User: What surface does the binder cover on this ferritin-like domain-containing protein from Roseobacteraceae?

Target: MKQRAALCDALCHVLGNTCRMARTTKSYEWNVEGPGAEVARQCFREQARELDDIIDPIAKQVLSLGLRPVLDYSDGVVLINPPTAHDIPELSNMVSTLRRGHKQAALSVSAALDVARDADEMPAVGFLGAMITVHRLHRHRLSLLILENR

Starting minibinder, 64 residues: IDYDALLDDDADDDPDAQTDDALAERLRILLGFLARPGAEEKYPVLSRAAKIYVIAIRRRRARR

Expert: It covers a helical face, with a largely nonpolar stretch from Gly126 to Leu137, Glu50 on one side, and Arg99, Arg136 and Arg139 on another. All structures and effects on binding here are computed, with no experiment behind them.

User: What does Y3Q+A49D+Y53W do? Binder Tyr3 rests on target Ile146 and Arg150, Ala49 grazes Thr133 and Leu137, and Tyr53 packs against both.

Expert: The predicted effect is positive, making this the best design so far. The binder shifts: Gln3 has no lasting partner, Asp49 meets target Thr133, Val134 and Leu137, and Trp53 covers Thr133 and Arg136. The larger ring may offset Asp49's closeness to the like-charged target Glu50, but no substitution is isolated.

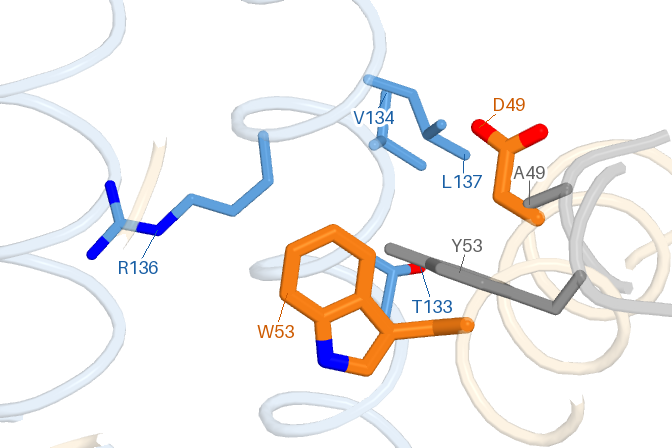
A49D and Y53W by target Thr133, Val134, Arg136 and Leu137, with old side chains gray, new ones orange and the target blue. These views use one predicted model apiece and draw its polar contacts as dashes; the text goes by what most predictions agree on, which may be fewer bonds.

User: And D9E+D49S? Binder Asp9 forms salt bridges with target Arg99 and Arg139, while Asp49 lies against Thr133, Val134 and Leu137.

Expert: The predicted effect is strongly negative. In a different pose, Glu9 has no stable contact and Ser49 hydrogen-bonds to target Glu50. The hydroxyl may favor this competing arrangement.

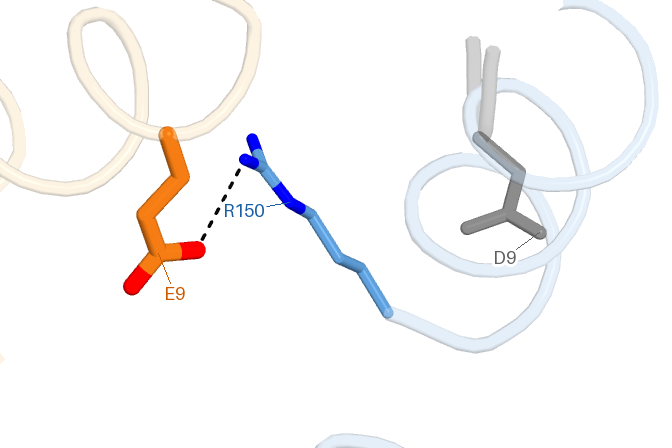
D9E with target Arg150.

User: What about A5N+Y43W+R48A? Binder Ala5 brushes target His140, Tyr43 lies on Pro57 and Phe127, and Arg48 pairs with Glu50.

Expert: A large negative effect is predicted, and the binder cannot be placed reliably. The lost salt bridge or the bulkier ring could be responsible.

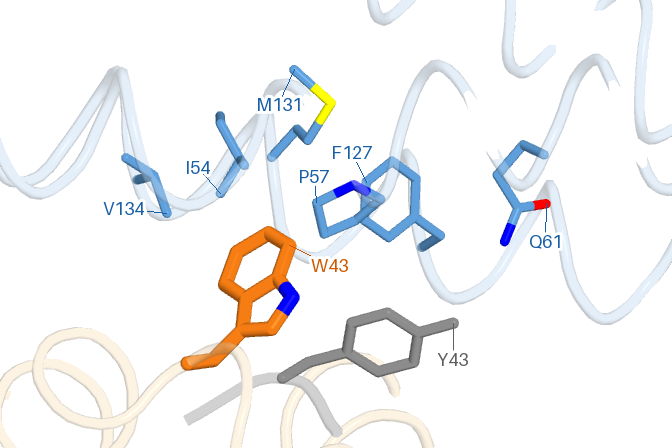
Y43W near target Ile54, Pro57 and Phe127.

User: How does D10N+D49N fare? Binder Asp10 pairs with target Arg136, and Asp49 sits on the patch around Val134.

Expert: Its predicted effect is strongly negative. The binder docks differently, with Asn10 unengaged and Asn49 hydrogen-bonded to target Glu46 and Glu50. Neutral amides plausibly give up an anchor while inviting other partners.

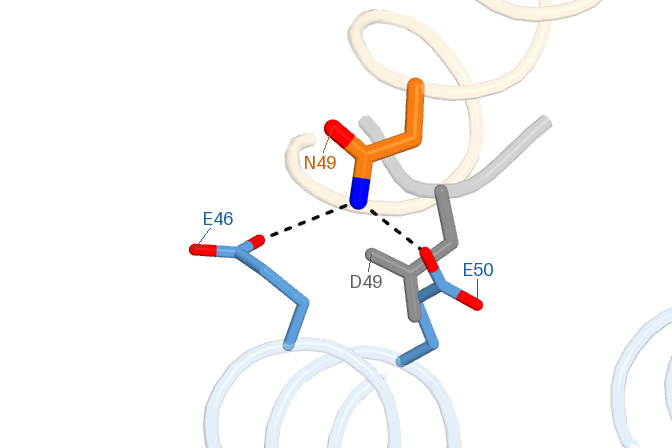
D49N beside target Glu46 and Glu50.

User: And I29F+D49T+I52A? Binder Ile29 touches target Leu113 and Val125, Asp49 the Val134 patch, and Ile52 Leu137.

Expert: The prediction is sharply negative, with no trustworthy pose. Phenylalanine may crowd its site and alanine may leave Leu137 exposed, though their shares are unknown.

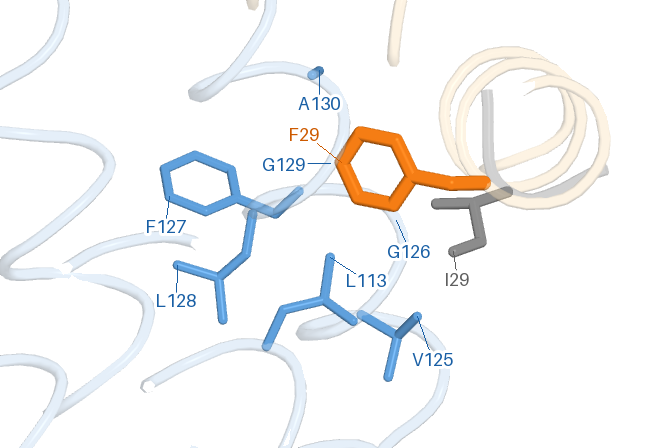
I29F overlaid near target Leu113 and Val125.

User: What of D9E+W53Y? Binder Asp9 bridges target Arg99 and Arg139, and Trp53 covers Thr133 and Arg136.

Expert: This has a large negative predicted effect. The pose changes, leaving Glu9 just grazing target Arg99, while Tyr53 touches Leu137 and hydrogen-bonds to Glu50. Losing the broad indole may loosen the original fit.

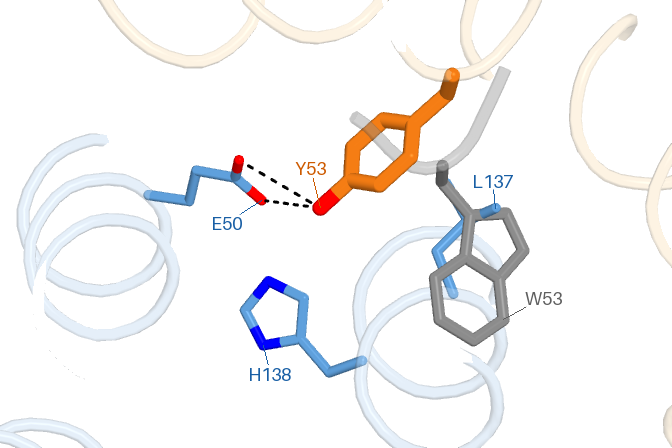
W53Y near target Glu50 and Leu137.

User: And Q3Y+D9E? Binder Gln3 has no regular partner, while Asp9 holds those two target arginines.

Expert: The predicted effect is heavily negative. The binder moves, and neither new residue keeps a contact. Glutamate retains the charge, so its extra length may fit poorly in this version of the binder.

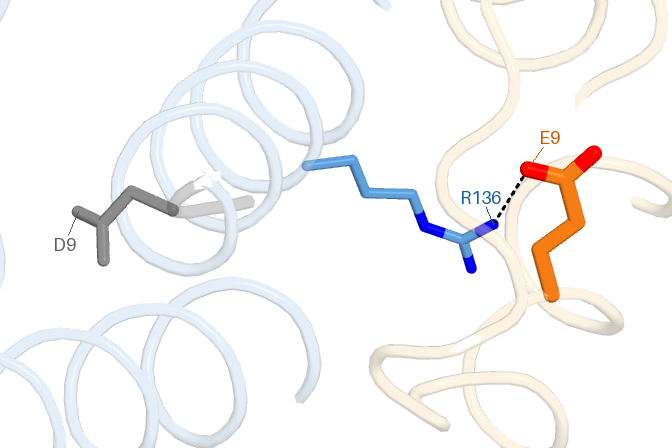
D9E with target Arg136.

User: What does D10V+L30M+A50E do? Binder Asp10 pairs with target Arg136, Leu30 packs against Ala130 and Thr133, and Ala50 skims both.

Expert: A strongly negative effect is predicted, without a dependable pose. Valine cannot form the salt bridge, and glutamate may put charge into a tight, mostly nonpolar space.

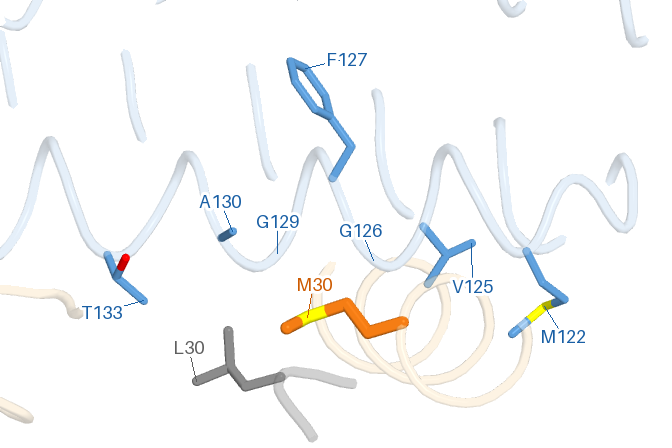
L30M overlaid near target Ala130 and Thr133.

User: How about L6I+D9V? Binder Leu6 lies on target Leu137 and His140, and Asp9 bridges Arg99 and Arg139.

Expert: The predicted effect is large and negative. In another pose, Ile6 meets target His140 and Leu144, while Val9 only brushes His140 and Ser143. Removing the acid probably costs an anchor, and both beta-branched residues suit helices less well than leucine.

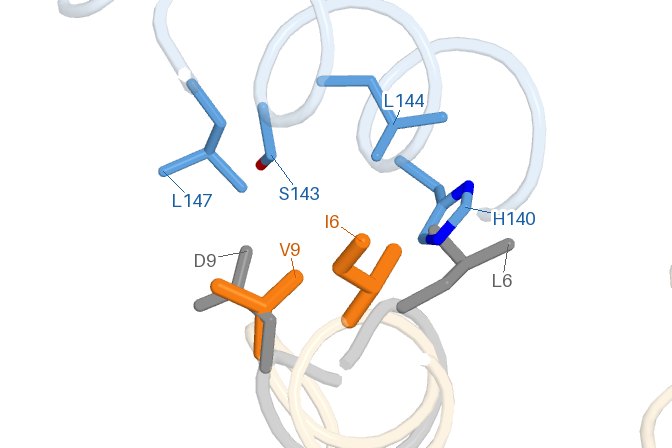
L6I and D9V near target His140, Ser143 and Leu144.

User: And D9N+D10N? These binder aspartates pair with target Arg99, Arg139 and Arg136.

Expert: The effect is predicted to be strongly negative. The repositioned binder's Asn10 hydrogen-bonds to target Arg99 and Arg139, and Asn9 hardly touches the surface. Since the shapes are similar, this suggests charge matters at one or both positions.

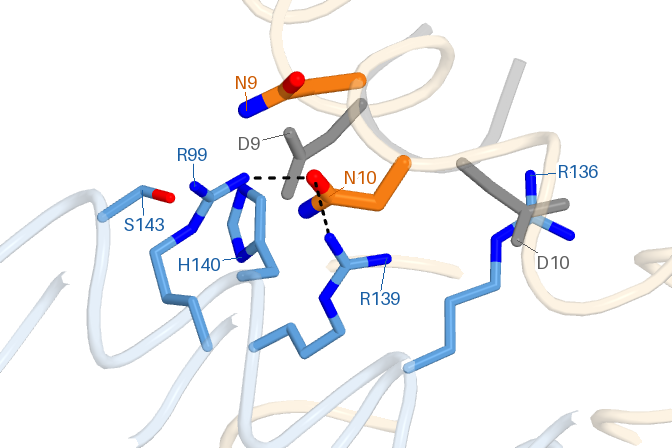
D9N and D10N among target Arg99, Arg136 and Arg139.

User: What about D10N+I29T+R48N? Binder Asp10 pairs with target Arg136, Ile29 touches Leu113 and Val125, and Arg48 pairs with Glu50.

Expert: The prediction is steeply negative, and no pose is convincing. Charge pairing and nonpolar packing are sacrificed together, so either may explain it.

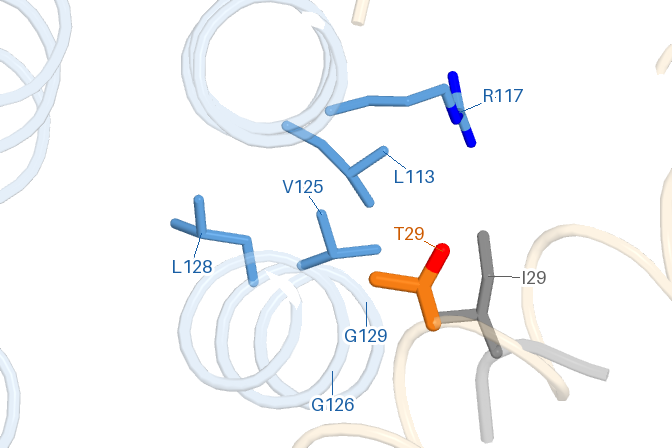
I29T overlaid near target Leu113 and Val125.

User: And D9E+D49A? Binder Asp9 bridges target Arg99 and Arg139, and Asp49 lies on the Val134 patch near Glu50.

Expert: The predicted effect is positive, and this becomes the best design so far. Glu9 keeps both salt bridges and adds hydrogen bonds to target His140 and Ser143. Ala49 fits against Thr133 and Val134, and binder Trp53 gains a hydrogen bond to Thr133's backbone.

This differs from the D9E+D49S design only by alanine in place of serine, so that hydroxyl matters here. Alanine neither repels target Glu50 nor hydrogen-bonds to it, which probably preserves a pose that Glu9 can use.

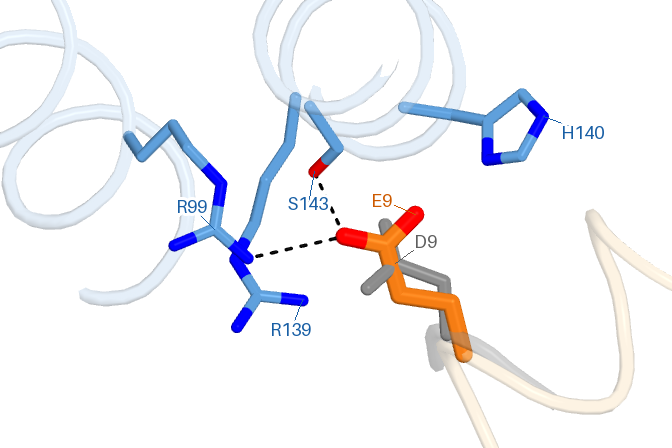
D9E among target Arg99, Arg139, His140 and Ser143.

User: What does R36Q+W53F do? Binder Arg36 hydrogen-bonds to target Pro123's backbone, and Trp53 to Thr133's while covering Arg136 and Leu137.

Expert: Its predicted effect is strongly negative, with the placement uncertain. Phenylalanine lacks the indole's hydrogen-bond donor, and glutamine may not reach Pro123.

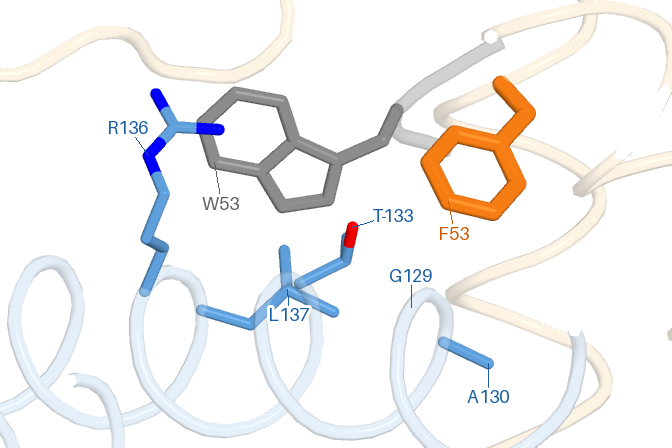
W53F near target Thr133, Arg136 and Leu137.

User: And D10W+A49T+W53M? Binder Asp10 pairs with target Arg136, Ala49 touches Thr133 and Val134, and Trp53 spans Thr133 to Leu137.

Expert: A large negative effect is predicted. In a new pose, Trp10 grazes target Thr133, Met53 lies on Leu137, His140 and Arg141, and Thr49 hydrogen-bonds to Glu50. That bond echoes serine and asparagine at 49, though the lost acid and ring may also contribute.

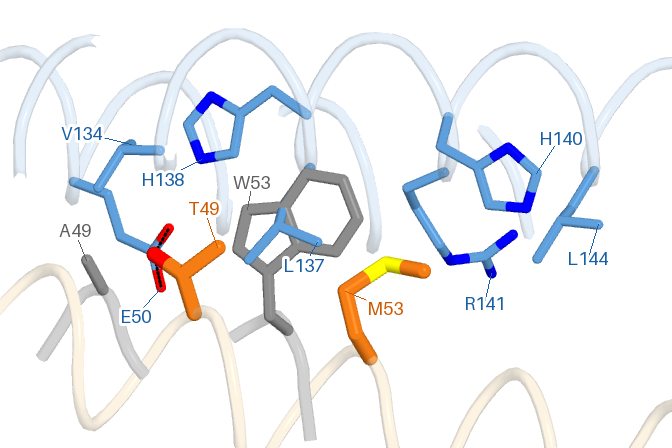
A49T and W53M near target Glu50, Leu137 and His140.

User: How does E9K+F33P+L46F fare? Binder Glu9 bridges target Arg99 and Arg139, Phe33 covers Gly126, Phe127 and Ala130, and Leu46 nestles among Ile54, Phe127, Ala130 and Met131.

Expert: The predicted effect is severely negative, and no reliable pose emerges. Lysine could repel the arginines, proline disrupt its helix, and phenylalanine overfill the hollow.

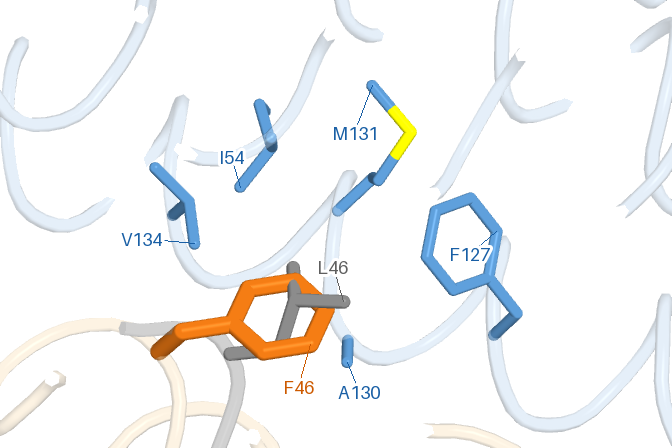
L46F among target Ile54, Phe127, Ala130 and Met131.

User: And Y43F+A49N+A50R? Binder Tyr43 lies on target Pro57 and Phe127, Ala49 on Thr133 and Val134, and Ala50 skims Ala130 and Thr133.

Expert: The prediction is strongly negative. The pose differs, yet Phe43 keeps the ring's partners and adds target Ile54. Asn49 hydrogen-bonds to target Glu46 and Glu50, and Arg50 finds no lasting partner, making the replaced alanines the likelier cause.

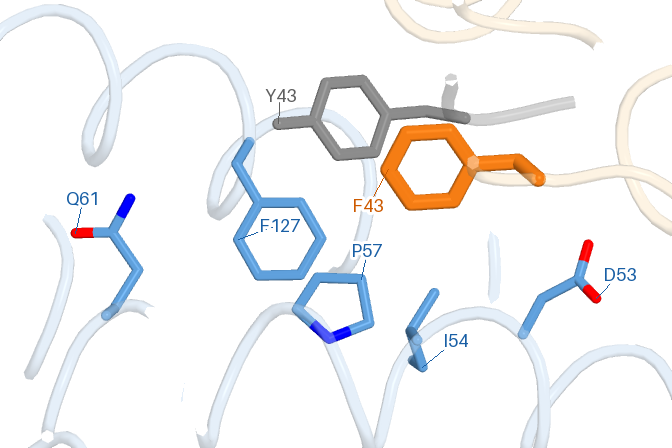
Y43F near target Ile54, Pro57 and Phe127.

User: What about Q3Y+S47T? Neither binder residue touches the target consistently.

Expert: The predicted effect is positive, giving a new best design so far. Tyr3 and Thr47 also lack regular partners, so the contacts do not explain the gain.

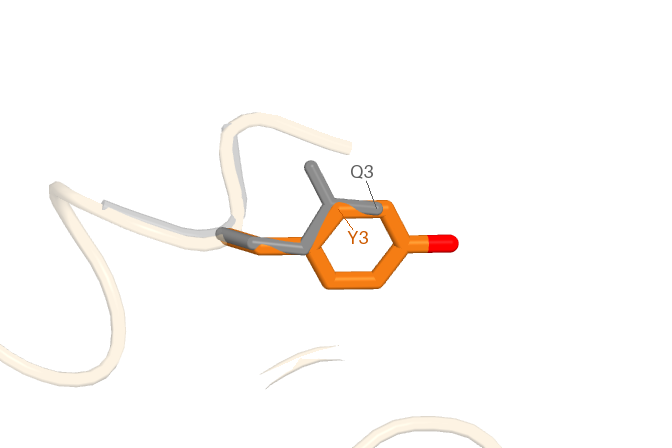
Q3Y, with no target residue close enough to draw.

User: Which design is best overall?

Expert: The one just described: IDYDALLDEDADDDPDAQTDDALAERLRILLGFLARPGAEEKYPVLTRAAKIWVIAIRRRRARR

It differs from the start by D9E+S47T+Y53W, since positions 3 and 49 have reverted. The overall predicted effect is strongly positive, and the interface is modelled with confidence.

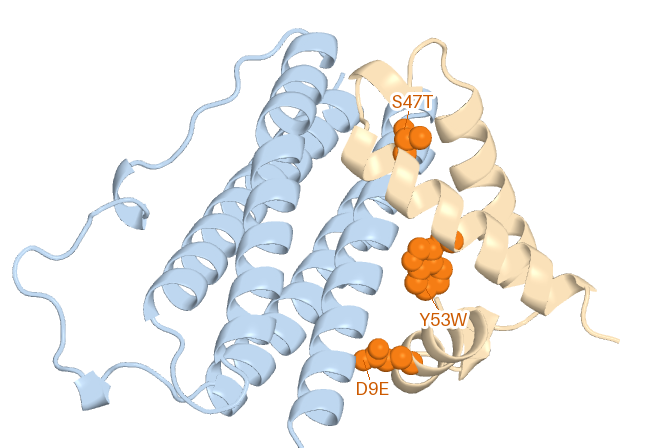
The final complex, target pale blue and binder pale orange, with side chains that differ from the start as orange spheres.

User: What does this target want from a binder?

Expert: The predictions favor a nonpolar center with matched charges around it, though most evidence comes from combined substitutions. Binder Phe33, Tyr43 and Leu46 gather around target Phe127, while Leu6, Ile29, Leu30 and Ile52 add aliphatic packing. Position 53 favors tryptophan, which covers target Thr133, Arg136 and Leu137 and donates a hydrogen bond. Position 49 is best small and nonpolar, especially alongside Glu9.

At the edges, binder acids at 9, 10, 13 and 25 meet target Arg99, Arg136, Lys103, Arg139 and Arg117, while binder Arg48 pairs with Glu50 and Arg36 reaches Pro123's backbone.

The predictions disfavor designs that remove the acids at 9 or 10, shrink Trp53, or put long charged side chains at binder position 50. They also disfavor serine, threonine or asparagine at 49, which repeatedly bond to target Glu50 in a different pose.